Interviewer: The target is a peptidoglycan endopeptidase: MLDKYRSARYKSGGRGERVGGIRLFDCYGLVRAVRAEQYGLPTLPTYAGVPTDNPRRVNVALREVRQGLQPCGVQSGAMVLCWTGELALHCGVVVPLNGLLGVLECTVDAGVRWQSVRSFTAEFSNVEYFT

The starting binder is a nanobody: EVQLLESGGGEVQPGGSLRLSCAASGFTVSDNPMSWYRQAPGKQREWVSTINTGGNTFYAESVKGRFTISRDNAKNTLYLQMSSLRAEDTAVYYCATILLEDIDNGDGDPEHYWGQGTLVTVKP

Co-folded model of the target and the binder:
């Protein structure tokens, strides 16, 4: 399952489009794709005009996405909304790896990676989970 | 034409079991994520379980350990085996999918396909 996403590259505003056989995602684009493709969850709004290198617009978009979802605990398929102070600037998706739940995310520096919930959440003021 | 037809709902005592079925036509069950959702009266529809194309199974925490999703590719049918049923499991259960072919073709929101639902009532 995760192998489908490992070769993807980061692009601000990326929503899974392919260039030369490589999928392009930003943080939100990856969450959107995994939830639909692996979990059959309702497709999140695309927000195609909201680049992830504009913090104010990212915060507005993620806050709007949050309002349309239901809060939950750590659960497979949940979106993880990541707060830096009062700003929602990052997100990931909860997926299992080798029987453990962790967070799959896409960042400029690391591309697509999976981290344990503990390791992932240590980098933020607060995280919230939504299904 | 995509169709999903649920069956197997009914009344059951607490602690009982039921098996729901969803006969699919117009697409191949094994080529797409197949999901169960449920909606209790006065509540929003909620995700219950999914089996993905690779056969990986996922569950909402409220049903984990009690419900088992499976499919029969030869019959193009999705199942939900429910055990240890509780009053809070009372709901209309829906079979659903998103066609991955639709995702590959666009930036828009791919359409969810839903069955008509089957009622499960767990008696008090």
């Amino acid at each position: 399952m995760l192998d489908k996403y490992r070769s993807a590259r980061y692009k601000s505003g990326g929503r899974g489009e392919r260039v030369g056989g490589i999928r392009l995602f930003d943080c939100y684009g990856l969450v959107r794709a995994v939830r639909a493709e692996q979990y059959g969850l309702p497709t999140l709004p695309t927000y195609a005009g909201v680049p992830t290198d504009n913090p104010r617009r990212v915060n507005v978009a993620l806050r709007e996405v949050r309002q349309g979802l239901q809060p939950c605990g750590v659960q497979s398929g949940a979106m993880v909304l990541c707060w830096t102070g009062e700003l929602a600037l990052h997100c990931g998706v909860v997926v299992p790896l080798n029987g453990l739940l962790g967070v799959l995310e896409c960042t400029v520096d690391a591309g697509v990676r999976w981290q344990s919930v503990r390791s992932f959440t240590a980098e933020f003021s607060n995280v919230e989970y939504f299904t | 034409e995509v169709q999903l037809l649920e069956s197997g709902g009914g009344e059951v005592q607490p602690g009982g079991s039921l098996r729901l079925s969803c006969a699919a036509s117009g697409f191949t069950v094994s080529d797409n994520p197949m999901s169960w959702y449920r909606q209790a009266p006065g509540k929003q529809r909620e995700w219950v379980s999914t089996i993905n194309t690779g056969g990986n199974t996922f569950y909402a925490e409220s049903v984990k350990g009690r419900f088992t999703i499976s499919r029969d590719n030869a019959k193009n049918t999705l199942y939900l085996q429910m055990s240890s049923l509780r009053a809070e499991d009372t709901a209309v259960y829906y079979c659903a999918t998103i066609l991955l072919e639709d995702i590959d073709n666009g930036d828009g929101d791919p359409e969810h396909y839903w069955g008509q639902g089957t009622l499960v009532t767990v008696k008090p």

Where do they meet?

Designer: The site centres on target Gln38 and Tyr39, at the end of a helix, and the following loop, Gly40 to Pro42. Binder Ser35, Tyr37, Thr50 and His112 hydrogen-bond to the backbone there, while binder Trp47 and Phe58 lie against target Tyr39. Numbering is sequential along each chain, with no antibody scheme. All structures and binding effects here are predicted, not measured.

Interviewer: What happens when binder proline 33 goes to lysine and aspartate 109 to glutamine?

Designer: The pair scores far below the start. Pro33, in CDR1, rests against target Gly40, and Asp109, in CDR3, forms a salt bridge with target Arg32. The variant has no reliable placement. A long, charged lysine may fit poorly so near the target's backbone, but this trial cannot separate the substitutions.

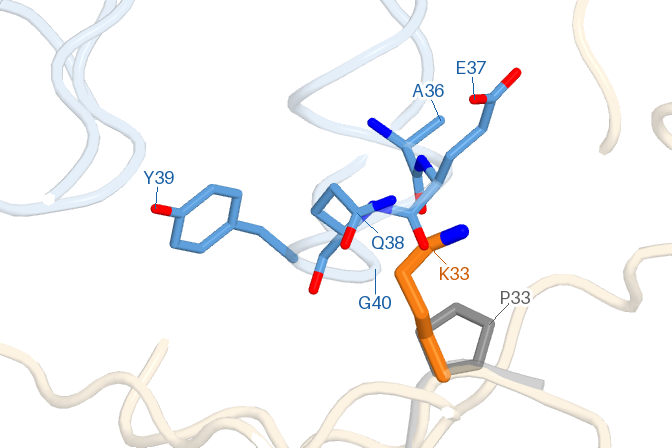
Proline 33 to lysine, overlaid on the starting pose by target Ala36 to Gly40, with the old side chain gray, the new orange and the target blue. Here and below, any dashes link polar atoms that lie close in one sampled model; the text counts only contacts that most of the models share.

Interviewer: And phenylalanine 58 to valine, with aspartate 107 to tyrosine?

Designer: That ranks far worse too, so the start remains our template, the best design so far. Phe58, in CDR2, touches target Met1, Tyr39 and Pro96, whereas binder Asp107 has no stable partner. The variant's pose is uncertain. Valine may be too small to cover that hydrophobic patch, though the new tyrosine could also contribute.

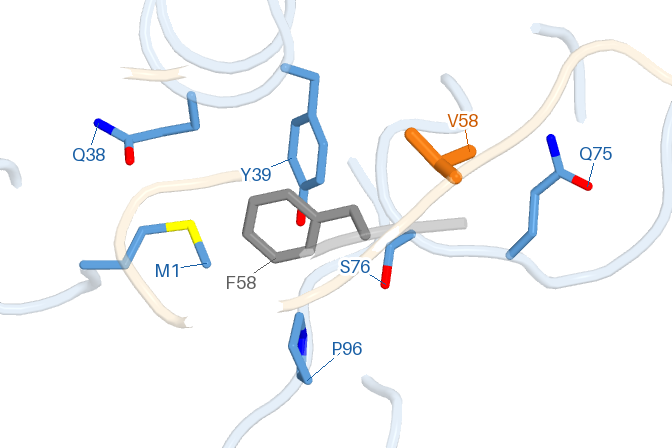
Phenylalanine 58 to valine, beside target Met1, Tyr39 and Pro96.

Interviewer: What about glycine 106 to proline?

Designer: It scores far above the start and becomes the template. Neither residue makes a lasting target contact, and binder Gly108 loses its backbone hydrogen bond to target Arg32, so contacts don't explain the gain. Proline restricts the backbone and may hold CDR3 in a useful shape.

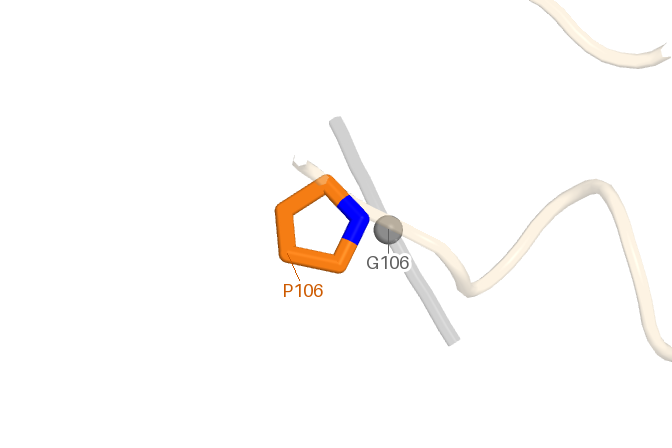
Glycine 106 to proline, with no target residue near enough to draw.

Interviewer: Next, asparagine 56 to aspartate and histidine 112 to glutamine?

Designer: Together they are expected to help, and both join the template. Position 56, in CDR2, only grazes target Met1 either way. In CDR3, Gln112 keeps histidine's hydrogen bond to the target's Gly40 backbone and its contact with Pro42. Binder Phe58 loses a contact with target Ser76. None of this explains the improvement or singles out either substitution.

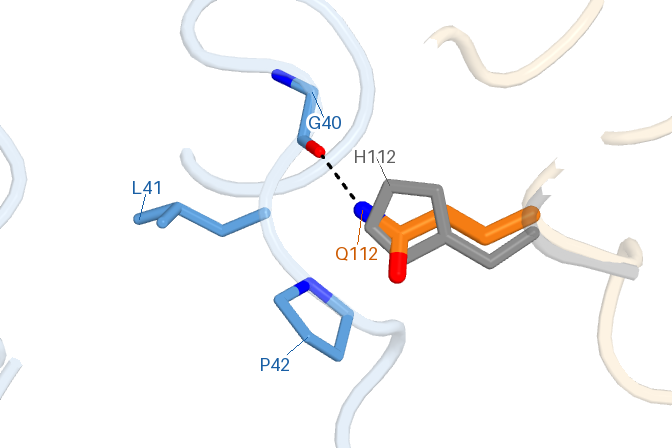
Histidine 112 to glutamine, beside target Gly40, Leu41 and Pro42.

Interviewer: How do asparagine 52 to phenylalanine and phenylalanine 58 to histidine fare?

Designer: They rank far worse than the template. Asn52, in CDR2, hydrogen-bonds to target Gln38, which a phenylalanine side chain cannot do, and histidine offers a more polar ring to target Met1, Tyr39 and Pro96. Either could matter, but no dependable pose emerges.

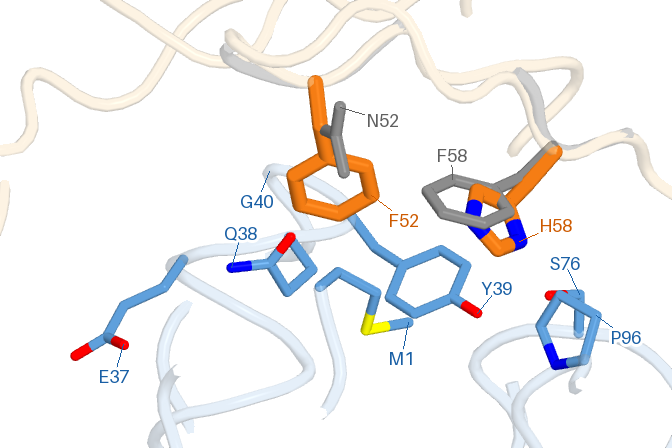
Asparagine 52 to phenylalanine and phenylalanine 58 to histidine, overlaid on the template's pose near target Met1, Gln38, Tyr39 and Pro96.

Interviewer: And aspartate 109 to glutamate?

Designer: It scores about level, so the template keeps aspartate. Asp109 pairs with target Arg32 and touches Thr43, while the longer glutamate merely brushes target Pro45. That salt bridge therefore seems dispensable, at least while the negative charge remains.

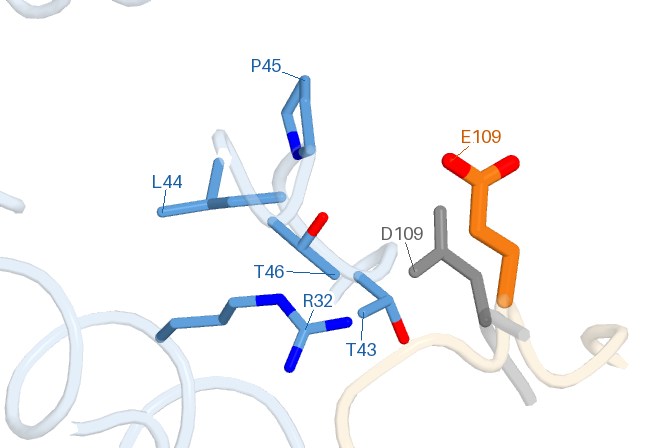
Aspartate 109 to glutamate, with target Arg32, Thr43 and Pro45.

Interviewer: What does proline 33 to asparagine do?

Designer: It is expected to hurt greatly. Proline sits against target Gly40, and with asparagine the binder cannot be placed with confidence. This trial isolates position 33, suggesting that proline's compact ring, its backbone constraint, or both matter here.

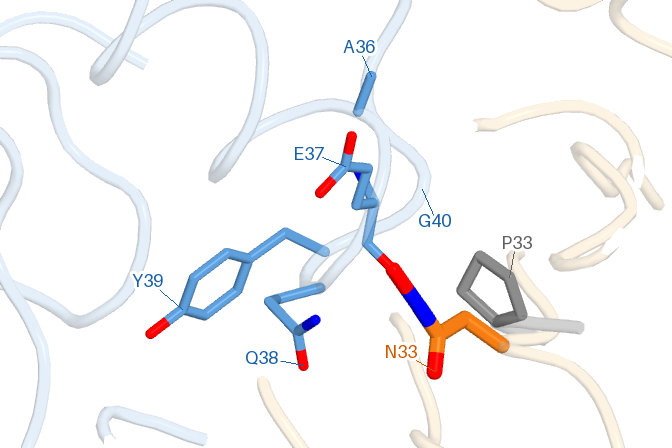
Proline 33 to asparagine, beside target Ala36 to Gly40.

Interviewer: Phenylalanine 58 to tyrosine?

Designer: Tyrosine ranks worse. Both rings touch target Met1, Tyr39 and Pro96, so the contacts give no clear reason. The added hydroxyl may be poorly accommodated in that largely nonpolar patch.

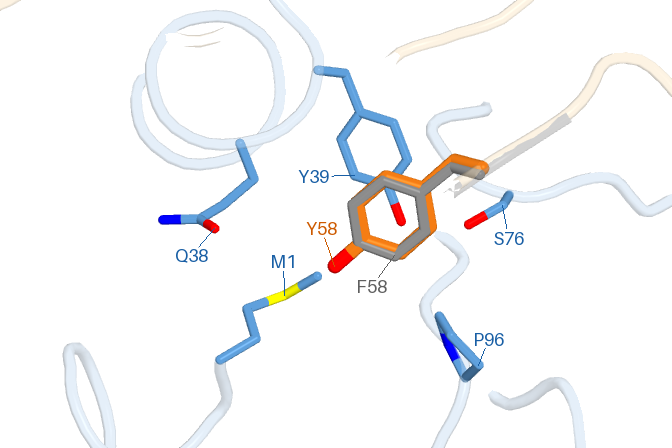
Phenylalanine 58 to tyrosine, among target Met1, Tyr39 and Pro96.

Interviewer: How about glutamine 112 to isoleucine?

Designer: The ranking is essentially unchanged, and glutamine stays. Isoleucine gives up the hydrogen bond to target Gly40 but still lies against Pro42. Nonpolar packing may make up for the bond, or the bond may contribute little.

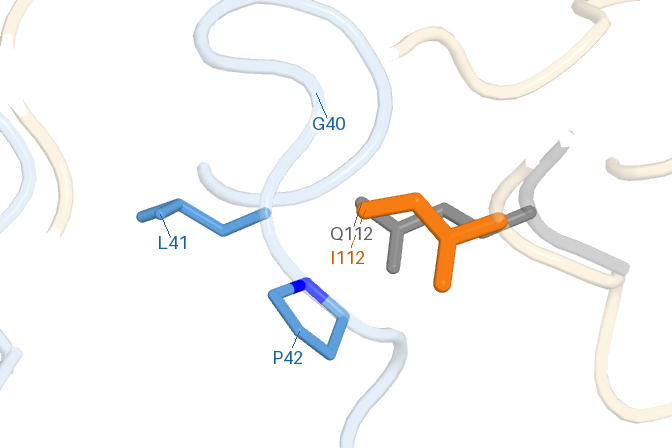
Glutamine 112 to isoleucine, beside target Gly40, Leu41 and Pro42.

Interviewer: And isoleucine 103 to asparagine?

Designer: This scores below the template. Ile103, in CDR3, leans on Ala36 and Glu37 of the target helix, while asparagine finds no consistent contact. A hydrophobic side chain probably helps seat the loop against that helix.

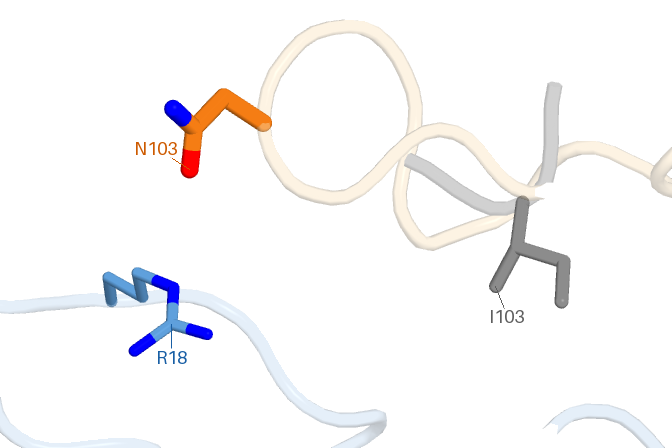
Isoleucine 103 to asparagine, with the template overlaid on the new pose and target Arg18 drawn.

Interviewer: What follows from proline 33 to threonine with threonine 53 to asparagine?

Designer: The variant ranks far worse. Thr33 trades proline's contact with target Gly40 for a hydrogen bond to the Glu37 backbone and contact with Tyr39. In CDR2, position 53 loses its hydrogen bond to target Lys4. Binder Tyr37 and Phe58 gain contacts with target Pro42 and Ser76 respectively, while binder Trp47 leaves target Gln75. New contacts need not mean a better design. Losing proline is a plausible cause, but position 53 may share the blame.

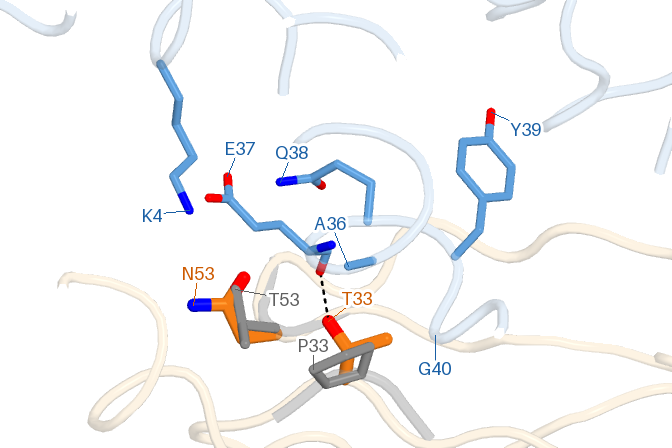
Proline 33 to threonine and threonine 53 to asparagine, with target Lys4 and Ala36 to Gly40.

Interviewer: Phenylalanine 58 to tryptophan, together with isoleucine 103 to arginine?

Designer: That combination is expected to hurt badly. Trp58 keeps phenylalanine's partners and adds a hydrogen bond to the target's Gln38 backbone, but Arg103 loses target Ala36 and Glu37. Although binder Pro106 now reaches target Glu17, binder Trp47 loses target Tyr39 and Gln75, and binder Arg45 loses its backbone hydrogen bond to target Gln70. The larger ring or the released loop may shift the framework.

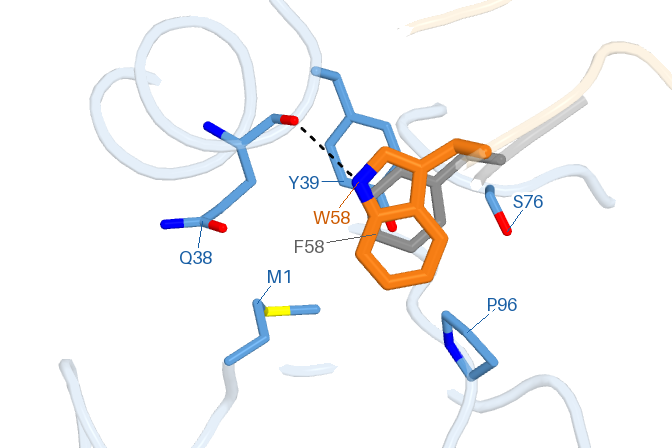
Phenylalanine 58 to tryptophan, near target Met1, Gln38, Tyr39 and Pro96.

Interviewer: What about glutamine 112 to arginine?

Designer: Arginine scores far below glutamine. It still touches target Pro42, but its hydrogen bond moves from the backbone of Gly40 to that of Leu41. Binder Ile98 loses target Gly40, and binder Arg45 loses target Gln70. Since isoleucine is tolerated here, arginine's length or charge is a likelier cause than the missing Gly40 bond.

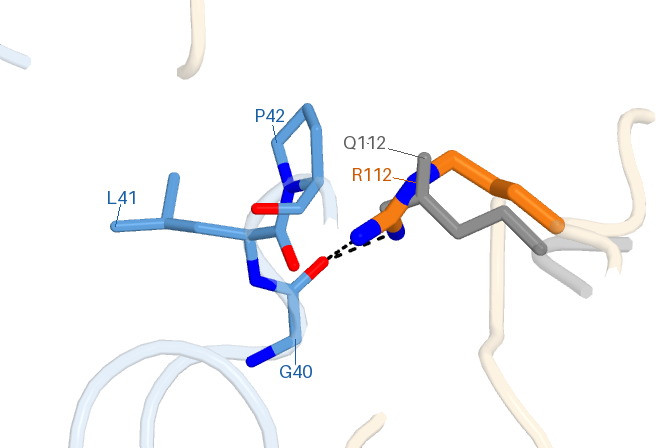
Glutamine 112 to arginine, beside target Gly40, Leu41 and Pro42.

Interviewer: And phenylalanine 58 to tryptophan with tyrosine 59 to phenylalanine?

Designer: They rank far worse. Trp58 retains target Tyr39 and Pro96 but loses Met1, and position 59 gives up a faint contact with target Gln75. Binder Ser35 no longer bonds to the target's Tyr39 backbone, and binder Gln44 and Arg45 each lose a contact with target Gln70. Both tryptophan variants disturb framework contacts, suggesting excess bulk, though neither tests that substitution alone.

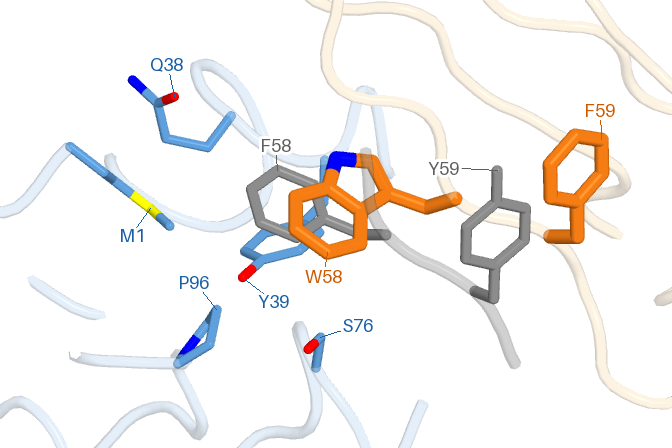
Phenylalanine 58 to tryptophan and tyrosine 59 to phenylalanine, with target Met1, Tyr39 and Pro96.

Interviewer: How do threonine 50 to leucine and asparagine 52 to glycine compare?

Designer: They score far below the template. These CDR2 residues hydrogen-bond to the target, Thr50 to the Tyr39 backbone and Asn52 to Gln38. Neither replacement has a side chain able to do that, which may be why the variant finds no convincing pose. Their separate effects are unknown.

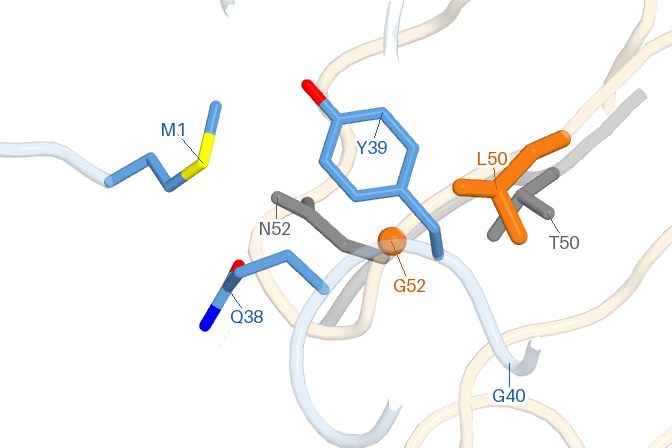
Threonine 50 to leucine and asparagine 52 to glycine, near target Gln38, Tyr39 and Gly40.

Interviewer: And isoleucine 98 to arginine with aspartate 109 to serine?

Designer: The pair is expected to hurt greatly. In the template's CDR3, Ile98 touches target Gly40, and Asp109 meets target Arg32 and Thr43. The variant's placement is unreliable. Arginine may crowd the target loop, and both substitutions make the binder more positive near target Arg32, but neither is isolated.

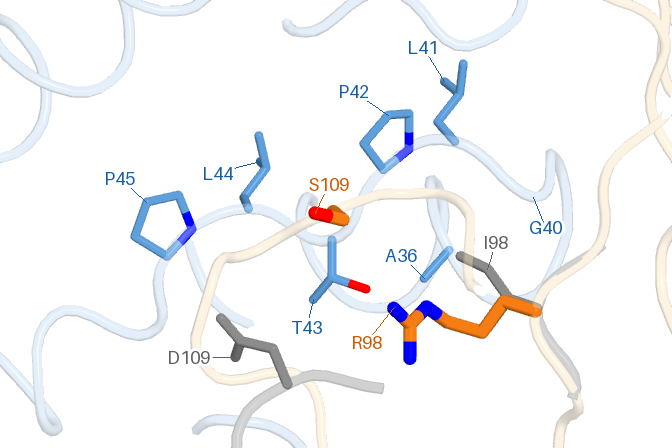
Isoleucine 98 to arginine and aspartate 109 to serine, overlaid on the template's pose by target Ala36 and Gly40 to Pro45.

Interviewer: Which design comes out best overall?

Designer: The one carrying glycine 106 to proline, asparagine 56 to aspartate and histidine 112 to glutamine. It ranks far better than the start, with a confidently predicted interface: EVQLLESGGGEVQPGGSLRLSCAASGFTVSDNPMSWYRQAPGKQREWVSTINTGGDTFYAESVKGRFTISRDNAKNTLYLQMSSLRAEDTAVYYCATILLEDIDNPDGDPEQYWGQGTLVTVKP

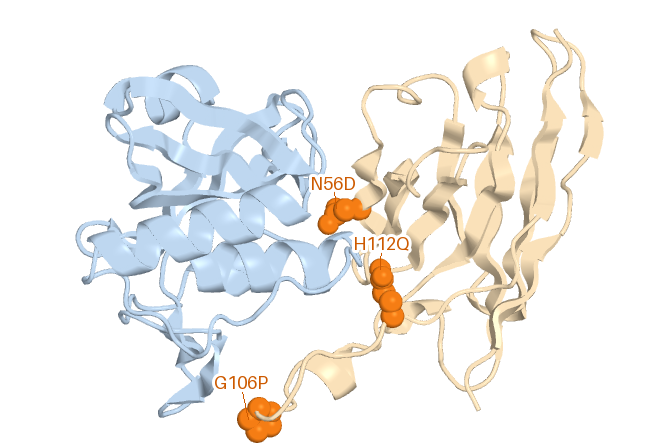
The final complex, with the target pale blue, the binder pale orange and side chains that differ from the start as orange spheres.

Interviewer: What does this target want from a binder?

Designer: The predictions favor a close fit around target Gln38 to Pro42. Binder Ser35, Tyr37, Thr50 and Asn52 supply hydrogen bonds, while Trp47 and Ile98 supply nonpolar packing, although none is tested alone. Single substitutions support proline at binder position 33, phenylalanine at 58 and hydrophobic isoleucine at 103. Proline at 106 is strongly favored, perhaps for shaping CDR3. Position 109 accepts either acidic residue, and 112 accepts uncharged glutamine or isoleucine against target Pro42.

The predictions argue against replacing binder Pro33, adding a hydroxyl at 58, making 103 polar or putting arginine at 112. Less certainly, since the evidence comes from paired substitutions, they disfavor resizing Phe58, putting arginine at 98 and removing the hydrogen-bonding side chains at 50 and 52.